The target is an archaeal carboxymuconolactone decarboxylase family protein, or possibly one domain of it.

Target sequence: MRDAACGGVPFRHPERMGKTNYHHSDTPSMVGAEEMRQEIERRLHKQEGFYGFQPFLAQFLSEYPDLFLPYTELSGRLLLEPRHLSLKEMELASVAASAALGSEHCLNVHIPQARKVGASKEEIVEAVMVGCLMAMTKGQSIAFRKLSELE

Starting minibinder sequence: GYTEEDIDEFSARTNQLLDESAALREKAEAAVKKDPGNKEAAAKAEEMRKIGEELSNIYAELNRIKEEGIDEEGQKKLAEIEGILEKIAEILQ

Computed backbone of the complex, before any changes:
Amino acid sequence: MRDAACGGVPFRHPERMGKTNYHHSDTPSMVGAEEMRQEIERRLHKQEGFYGFQPFLAQFLSEYPDLFLPYTELSGRLLLEPRHLSLKEMELASVAASAALGSEHCLNVHIPQARKVGASKEEIVEAVMVGCLMAMTKGQSIAFRKLSELE
Amino acid sequence: GYTEEDIDEFSARTNQLLDESAALREKAEAAVKKDPGNKEAAAKAEEMRKIGEELSNIYAELNRIKEEGIDEEGQKKLAEIEGILEKIAEILQ
């Protein structure tokens, strides 16, 4: 399986820059830091169970808890726990958005996921076409408005 | 009656069944690719696809019930869902 995470540029381990000094007022307690680490791992585990692999962006952001937690709160509620769209409808919307953005890595994630949750080939083709059509009309609208302005 | 812990269990069960139906669908589709005239494999692939679709709807319904709270209507829906998940599990065996 050649699945890639959404945004799946190969991960490069950044070299660590020197050590940092902690201020007690700015440093979480060892209990609070442990609870945060456990929550981060719980959210990563939930994602991995849902997709069958660990998405790159969540893994990367897990090193930045103040960004990771609100980010995964939104993405989890939306993509992992949709209330109004079915999983199929949500994955087809993700496919359309990914196609409009031209994101190969997101398509590598969401097309297989859409199939898993019951989308037909024909439904996936239509979602891709909708995304591509929206991208095309955006460019046309901008260009033709500018052309018209020469008058 | 059913609790939020039951909803979480049903959601996990639904995701497990999604994985199972997806694997069976992939296998059937591979058989159709090898032999496009294999009507039995094609019918199996479509059956598994439909099960995935039903499970995806159930998953969203479970999330909605959890958010809205388990009232009398929610209790009835959860009983229905439990029965559907059991039936699907039997089909996938």
């Amino acid at each position: 399986m050649r699945d890639a995470a959404c945004g799946g540029v190969p991960f490069r381990h950044p070299e660590r820059m020197g050590k940092t000094n902690y201020h007690h007022s700015d440093t979480p307690s060892m209990v609070g830091a442990e609870e945060m680490r456990q929550e981060i791992e719980r959210r990563l585990h939930k994602q991995e169970g849902f997709y069958g692999f660990q998405p790159f962006l969540a893994q990367f952001l897990s090193e930045y808890p103040d960004l990771f937690l609100p980010y995964t709160e939104l993405s989890g509620r939306l993509l992992l726990e949709p209330r109004h769209l079915s999983l199929k409808e949500m994955e087809l919307a993700s496919v359309a958005a990914s196609a409009a953005l031209g994101s190969e890595h997101c398509l590598n994630v969401h097309i297989p996921q859409a199939r898993k949750v019951g989308a037909s080939k024909e439904e996936i083709v239509e979602a891709v076409m909708v995304g591509c059509l929206m991208a095309m009309t955006k460019g046309q609208s901008i260009a033709f408005r500018k052309l018209s302005e020469l008058e | 009656g059913y609790t939020e812990e039951d909803i979480d269990e049903f959601s996990a069960r639904t995701n497990q069944l999604l994985d199972e139906s997806a694997a069976l669908r992939e296998k059937a589709e591979a058989a159709v690719k090898k032999d496009p005239g294999n009507k039995e494999a094609a019918a199996k692939a479509e059956e598994m696809r439909k099960i995935g679709e039903e499970l995806s709807n159930i998953y969203a319904e479970l999330n909605r019930i959890k958010e809205e709270g388990i009232d009398e209507e929610g209790q009835k829906k959860l009983a229905e869902i439990e029965g559907i998940l059991e039936k699907i599990a039997e089909i996938l065996q």

All structures and binding effects described here are computed predictions, not measurements.

Step 1 is Y59H, in helix 2 of the binder. The tyrosine rests against target L87 and hydrogen-bonds to the backbone of target L80. Predicted affinity rises, and this variant becomes the parent sequence, on which further edits are made. H59 keeps the L87 contact but not the hydrogen bond, and binder S56 loses a backbone hydrogen bond with L87, so the contacts do not explain the gain.

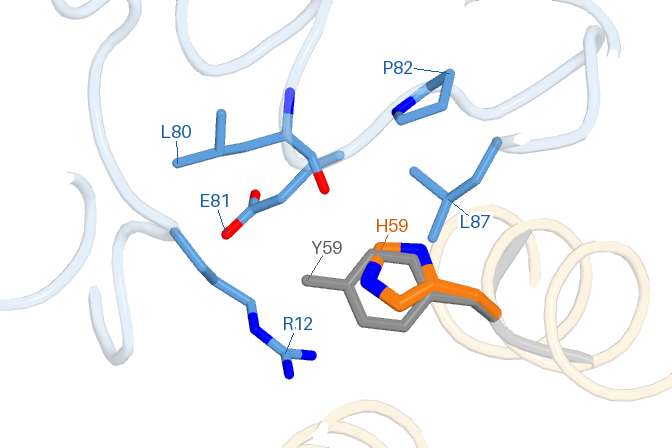
Y59H near target L80 and L87, with the old binder laid onto the new pose, the old side chain gray, the new one orange and target residues blue. In every panel, a dashed line is a polar contact in that particular model; some don't hold up in repeat predictions, and the text doesn't count them.

Step 2, R64M, replaces a helix 2 arginine that touches target R83 and hydrogen-bonds to its backbone. Predicted affinity hardly moves, and the edit is dropped. The methionine lies against target R83 and H84, perhaps making up for the lost bond with extra packing.

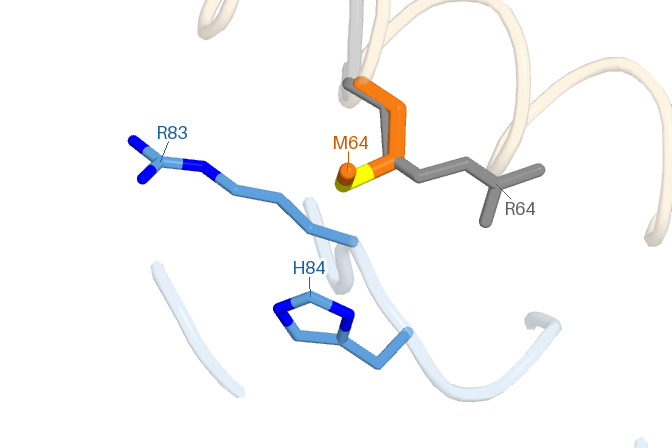
R64M beside target R83 and H84.

In step 3, E53L changes a helix 2 glutamate that packs and forms a salt bridge with target K88, close to the like charge of target E123. Predicted affinity falls sharply, so E53 stays. The variant cannot be placed reliably on the target, which suggests that the salt bridge outweighs any repulsion.

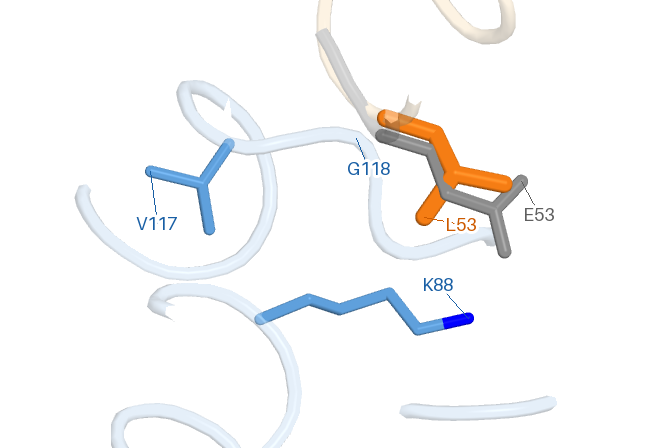
E53L with target K88, V117 and G118.

Step 4 is A22Q+S56M. A22, in helix 1, touches target K116, while S56, in helix 2, sits against target L87 and hydrogen-bonds to the backbone of target V117. The variant is predicted to bind far worse and is discarded. No dependable binding mode emerges. Larger side chains may crowd the interface, though either edit could be responsible.

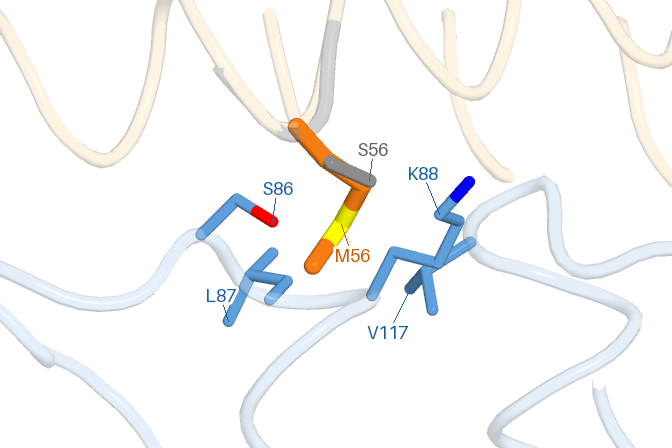
S56M near target L87 and V117, with the variant laid onto the earlier design's pose.

Step 5 makes L18I+A60T. L18, in helix 1, contacts target V117, and A60, in helix 2, only grazes the target loop at P82, R83, L85 and S86. The pair is predicted to bind better and enters the parent sequence. I18 now meets target K116, and T60 lies along target R83, H84 and L85, hydrogen-bonding to the L85 backbone. Binder N63 loses its contact with R83. Threonine plausibly fills a gap while supplying a hydroxyl, but the two edits' contributions cannot be separated.

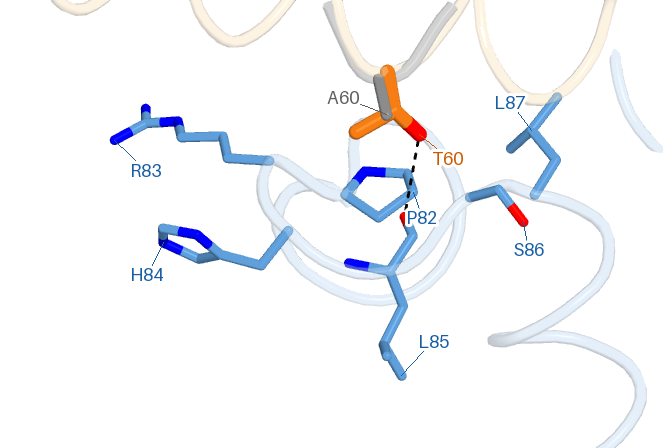
A60T alongside target residues P82 to L87.

Step 6, G52A+N57S, alters two helix 2 residues with faint contacts: G52 with target V117 and G118, and N57 with target S86. Predicted affinity rises, and both edits are kept. A52 presses against V117, while S57 still only brushes S86. The added methyl contact and alanine's greater helix propensity may help, though neither edit is tested alone.

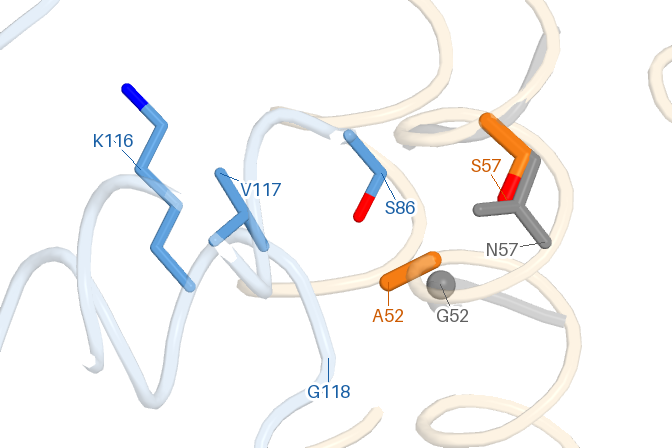
G52A+N57S with target S86, V117 and G118.

Step 7 is E67A, at a helix 2 glutamate that leans on target R83 and forms a salt bridge with it. The variant is predicted to bind better and becomes the parent sequence. A67 still touches R83. The salt bridge appears dispensable, but the contacts give no clear reason for the improvement.

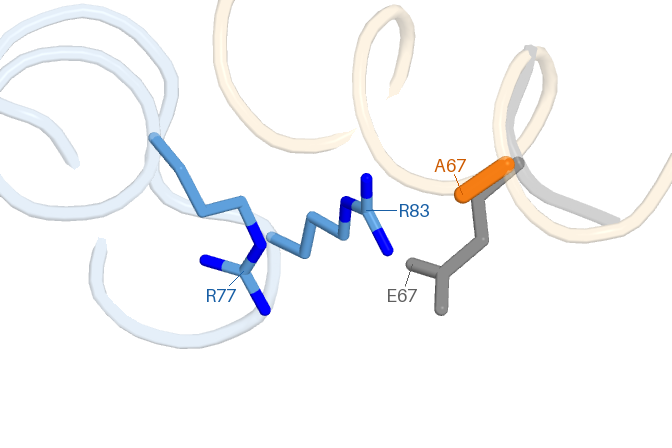
E67A near target R77 and R83.

In step 8, I18S+A22G changes two helix 1 residues that both rest on target K116. Predicted affinity falls steeply, and neither edit is kept. S18 scarcely reaches K116, and G22 has no stable contact. Binder H59 gains a hydrogen bond to the target L80 backbone, while binder R49 loses contact with target A119. Reduced nonpolar packing, a helix loosened by glycine, or both could explain the loss.

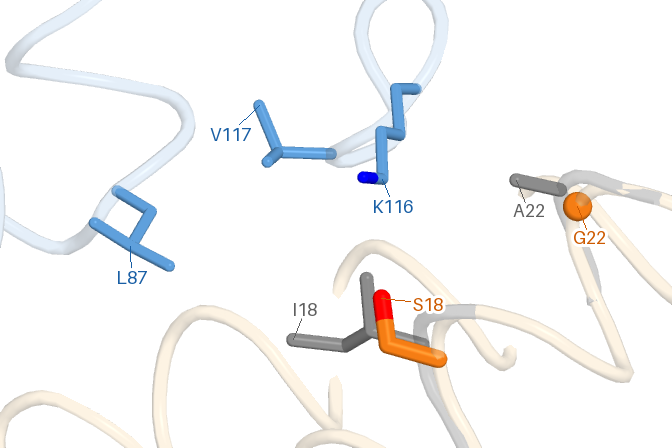
I18S+A22G with target L87, K116 and V117.

Step 9 is S11K+D19N, both in helix 1. S11 has no lasting contact with the target, and D19 forms a salt bridge with target K116. Predicted affinity is about the same, so the parent sequence stands. K11 makes a salt bridge with target E81, and N19 hydrogen-bonds to K116, suggesting that a neutral polar partner can serve there.

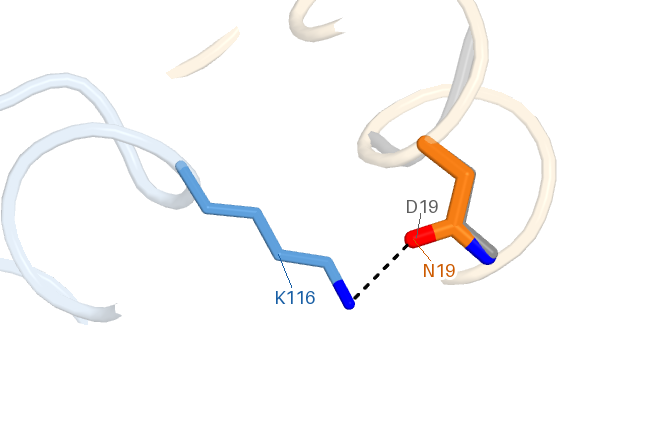
D19N beside target K116.

Step 10 makes R49L+N63E in helix 2. R49 lies across target G118, A119 and S120, hydrogen-bonds to the G118 backbone and forms a salt bridge with target E123, though it is near the positive target K88. N63 touches target E81 and R83 and hydrogen-bonds to the target P82 backbone. The pair is predicted to bind much worse and is set aside. L49 keeps the packing without the polar bonds, and E63 loses the backbone bond and puts its negative charge against E81. Either change could be costly.

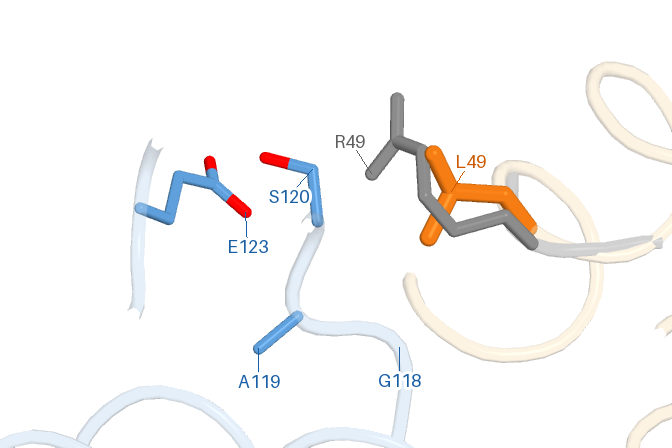
R49L with target G118, A119, S120 and E123.

Step 11, I18D, replaces the helix 1 isoleucine that touches target K116. A large fall in predicted affinity follows, and I18 is retained. The binder's placement becomes uncertain. Although aspartate could in principle pair with lysine, this site seems to prefer nonpolar contact, perhaps with the lysine's hydrocarbon stem.

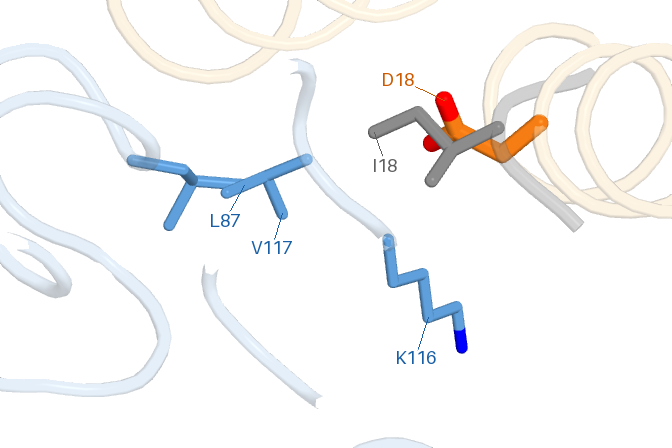
I18D near target L87, K116 and V117.

Step 12 is E53Y+R64W, in helix 2, where E53 pairs with target K88 and R64 hydrogen-bonds to the target R83 backbone. The variant is predicted to bind far worse and is rejected. Its modelled complex is too uncertain for contacts to be read. Losing the K88 salt bridge would fit step 3, but the bulky tryptophan may also contribute.

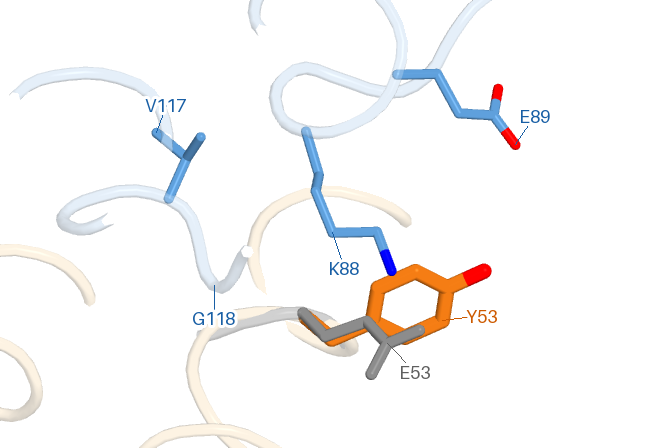
E53Y near target K88 and E89, with the variant laid onto the earlier design's pose.

In step 13, E47R reverses the charge of a helix 2 residue that makes no consistent target contact. Predicted affinity stays level, and the edit is not adopted. The arginine does not engage the target either, which probably explains the tolerance.

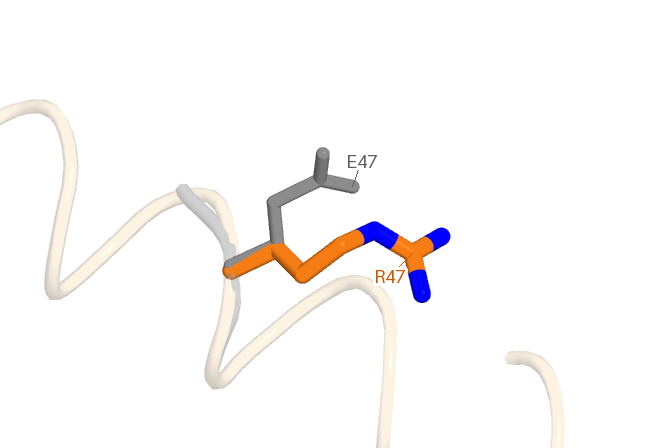
E47R, with no target residue close enough to be drawn.

Step 14 is S56Q. In the parent sequence, this helix 2 serine touches target L87, shares a backbone-to-backbone hydrogen bond with it and also bonds to the target V117 backbone. Predicted affinity falls a long way, so serine stays. No trustworthy arrangement of the complex is found. With the backbones so close, there is probably no room for a long side chain, which also fits the methionine of step 4.

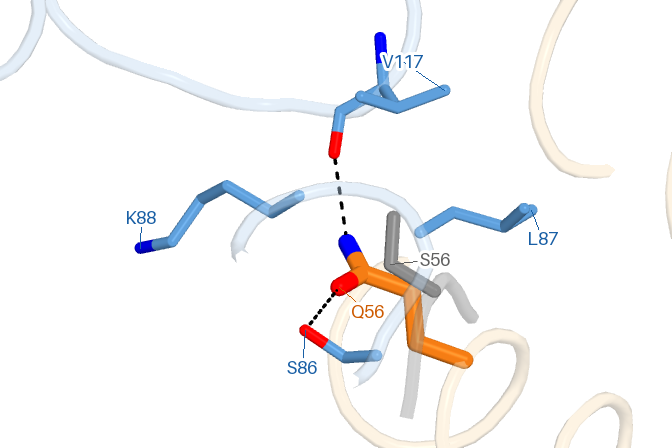
S56Q among target S86, L87, K88 and V117.

Step 15 combines S11K+E47R, in helices 1 and 2, where neither original residue steadily touches the target. The variant is predicted to bind about as well as the parent sequence, which is unchanged. K11 again pairs with target E81, R47 finds no target partner, and binder R64 loses its hydrogen bond to the target R83 backbone. These shifts seem to have little net effect.

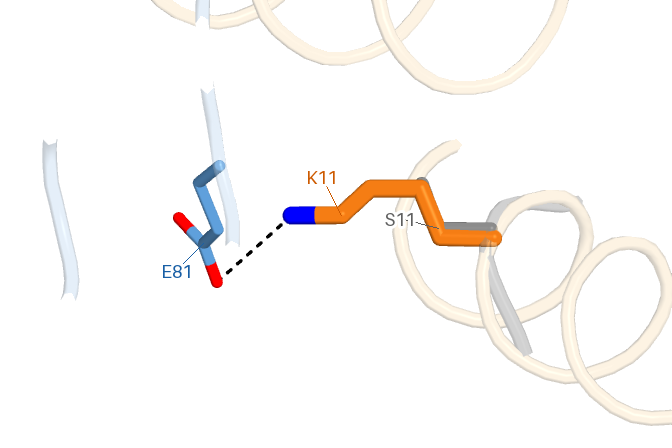
S11K, from the paired edit, beside target E81.

Step 16 makes S11K alone, replacing the helix 1 serine that lacks a stable contact. Predicted affinity is essentially unchanged, and S11 remains. The salt bridge to target E81 forms again, but may only repay the cost of taking both charges partly out of water.

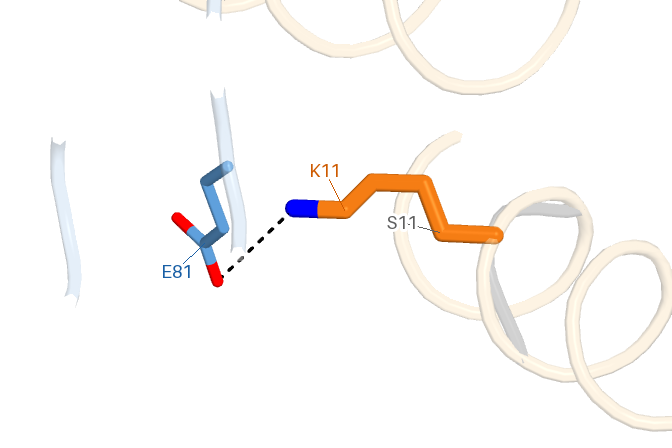
S11K as a single edit, with target E81.

Step 17, R49T, shortens the helix 2 side chain that spans target G118 to S120 and pairs with target E123. The variant is predicted to bind worse and is not kept. T49 touches G118 and hydrogen-bonds to target R115. Binder R25 now packs against R115 but loses its hydrogen bonds to the backbones of target R115 and A119, and binder E53 is no longer close to E123. Arginine's reach and polar bonds probably matter, consistent with step 10.

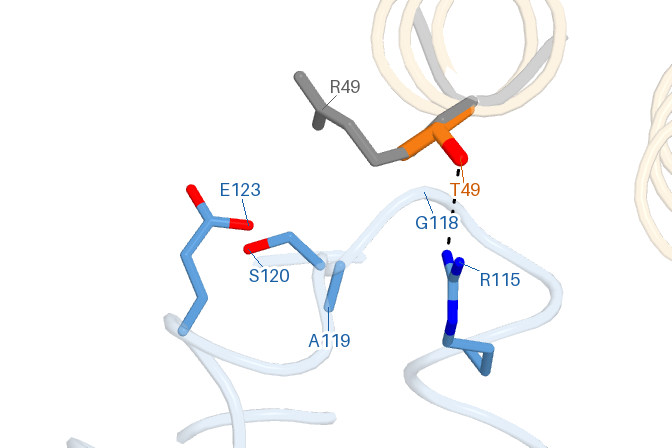
R49T with target R115, G118, A119, S120 and E123.

Step 18 is T60I, at the helix 2 threonine that lies along target R83 to S86 and hydrogen-bonds to the L85 backbone. Predicted affinity falls greatly, and the edit is dropped. The binder has no well-defined position on the target. Isoleucine is also beta-branched, so its extra bulk or missing hydroxyl is the likely cause.

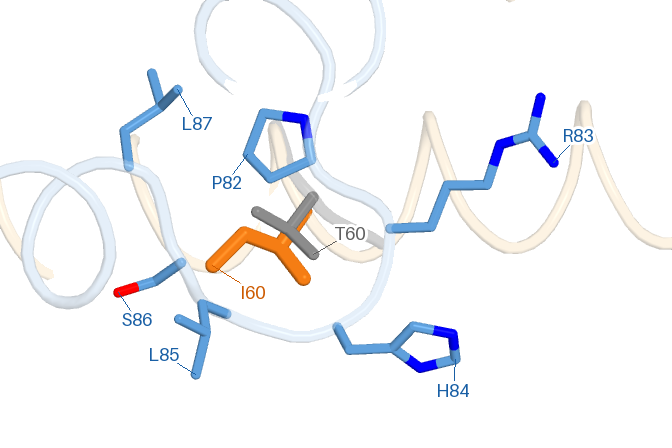
T60I alongside target P82 to L87, with the variant laid onto the earlier design's pose.

The best design overall carries L18I+G52A+N57S+Y59H+A60T+E67A. It is predicted to bind far better than the start, with a confidently modelled interface.

Final sequence: GYTEEDIDEFSARTNQLIDESAALREKAEAAVKKDPGNKEAAAKAEEMRKIAEELSSIHTELNRIKAEGIDEEGQKKLAEIEGILEKIAEILQ

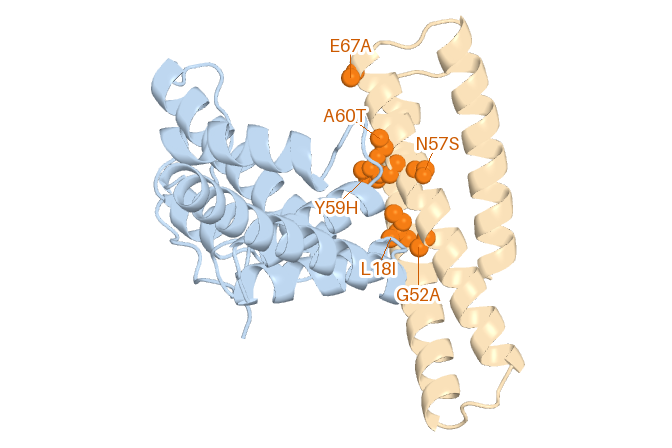
The final complex, with the target pale blue, the binder pale orange and side chains that differ from the start as orange spheres.

Against this target, the predictions favor a binder whose helix 2 fits closely along target E81 to K88 and V117 to S120, with several hydrogen bonds to the target backbone. Compact side chains suit the middle of this helix: serine at 56, threonine at 60 and alanine at 52, the last tested only together with serine at 57. Around them, the models prefer glutamate at 53 for target K88, arginine at 49 for target G118 and E123, histidine over tyrosine at 59, and alanine over glutamate at 67. On helix 1, they favor nonpolar I18 and A22 against target K116. Binder D19 also meets K116, while R25 and E29, neither of them varied, engage target R115.

The changes predicted to harm binding are added bulk at binder positions 56 and 60, loss of the charged side chain at 49 or 53, and an acid at 18. Serine at 18, glycine or glutamine at 22 and glutamate at 63 are suspect, but appear only in paired edits. Added positive charge at 11 or 47 brings no clear predicted gain, even where it creates a salt bridge.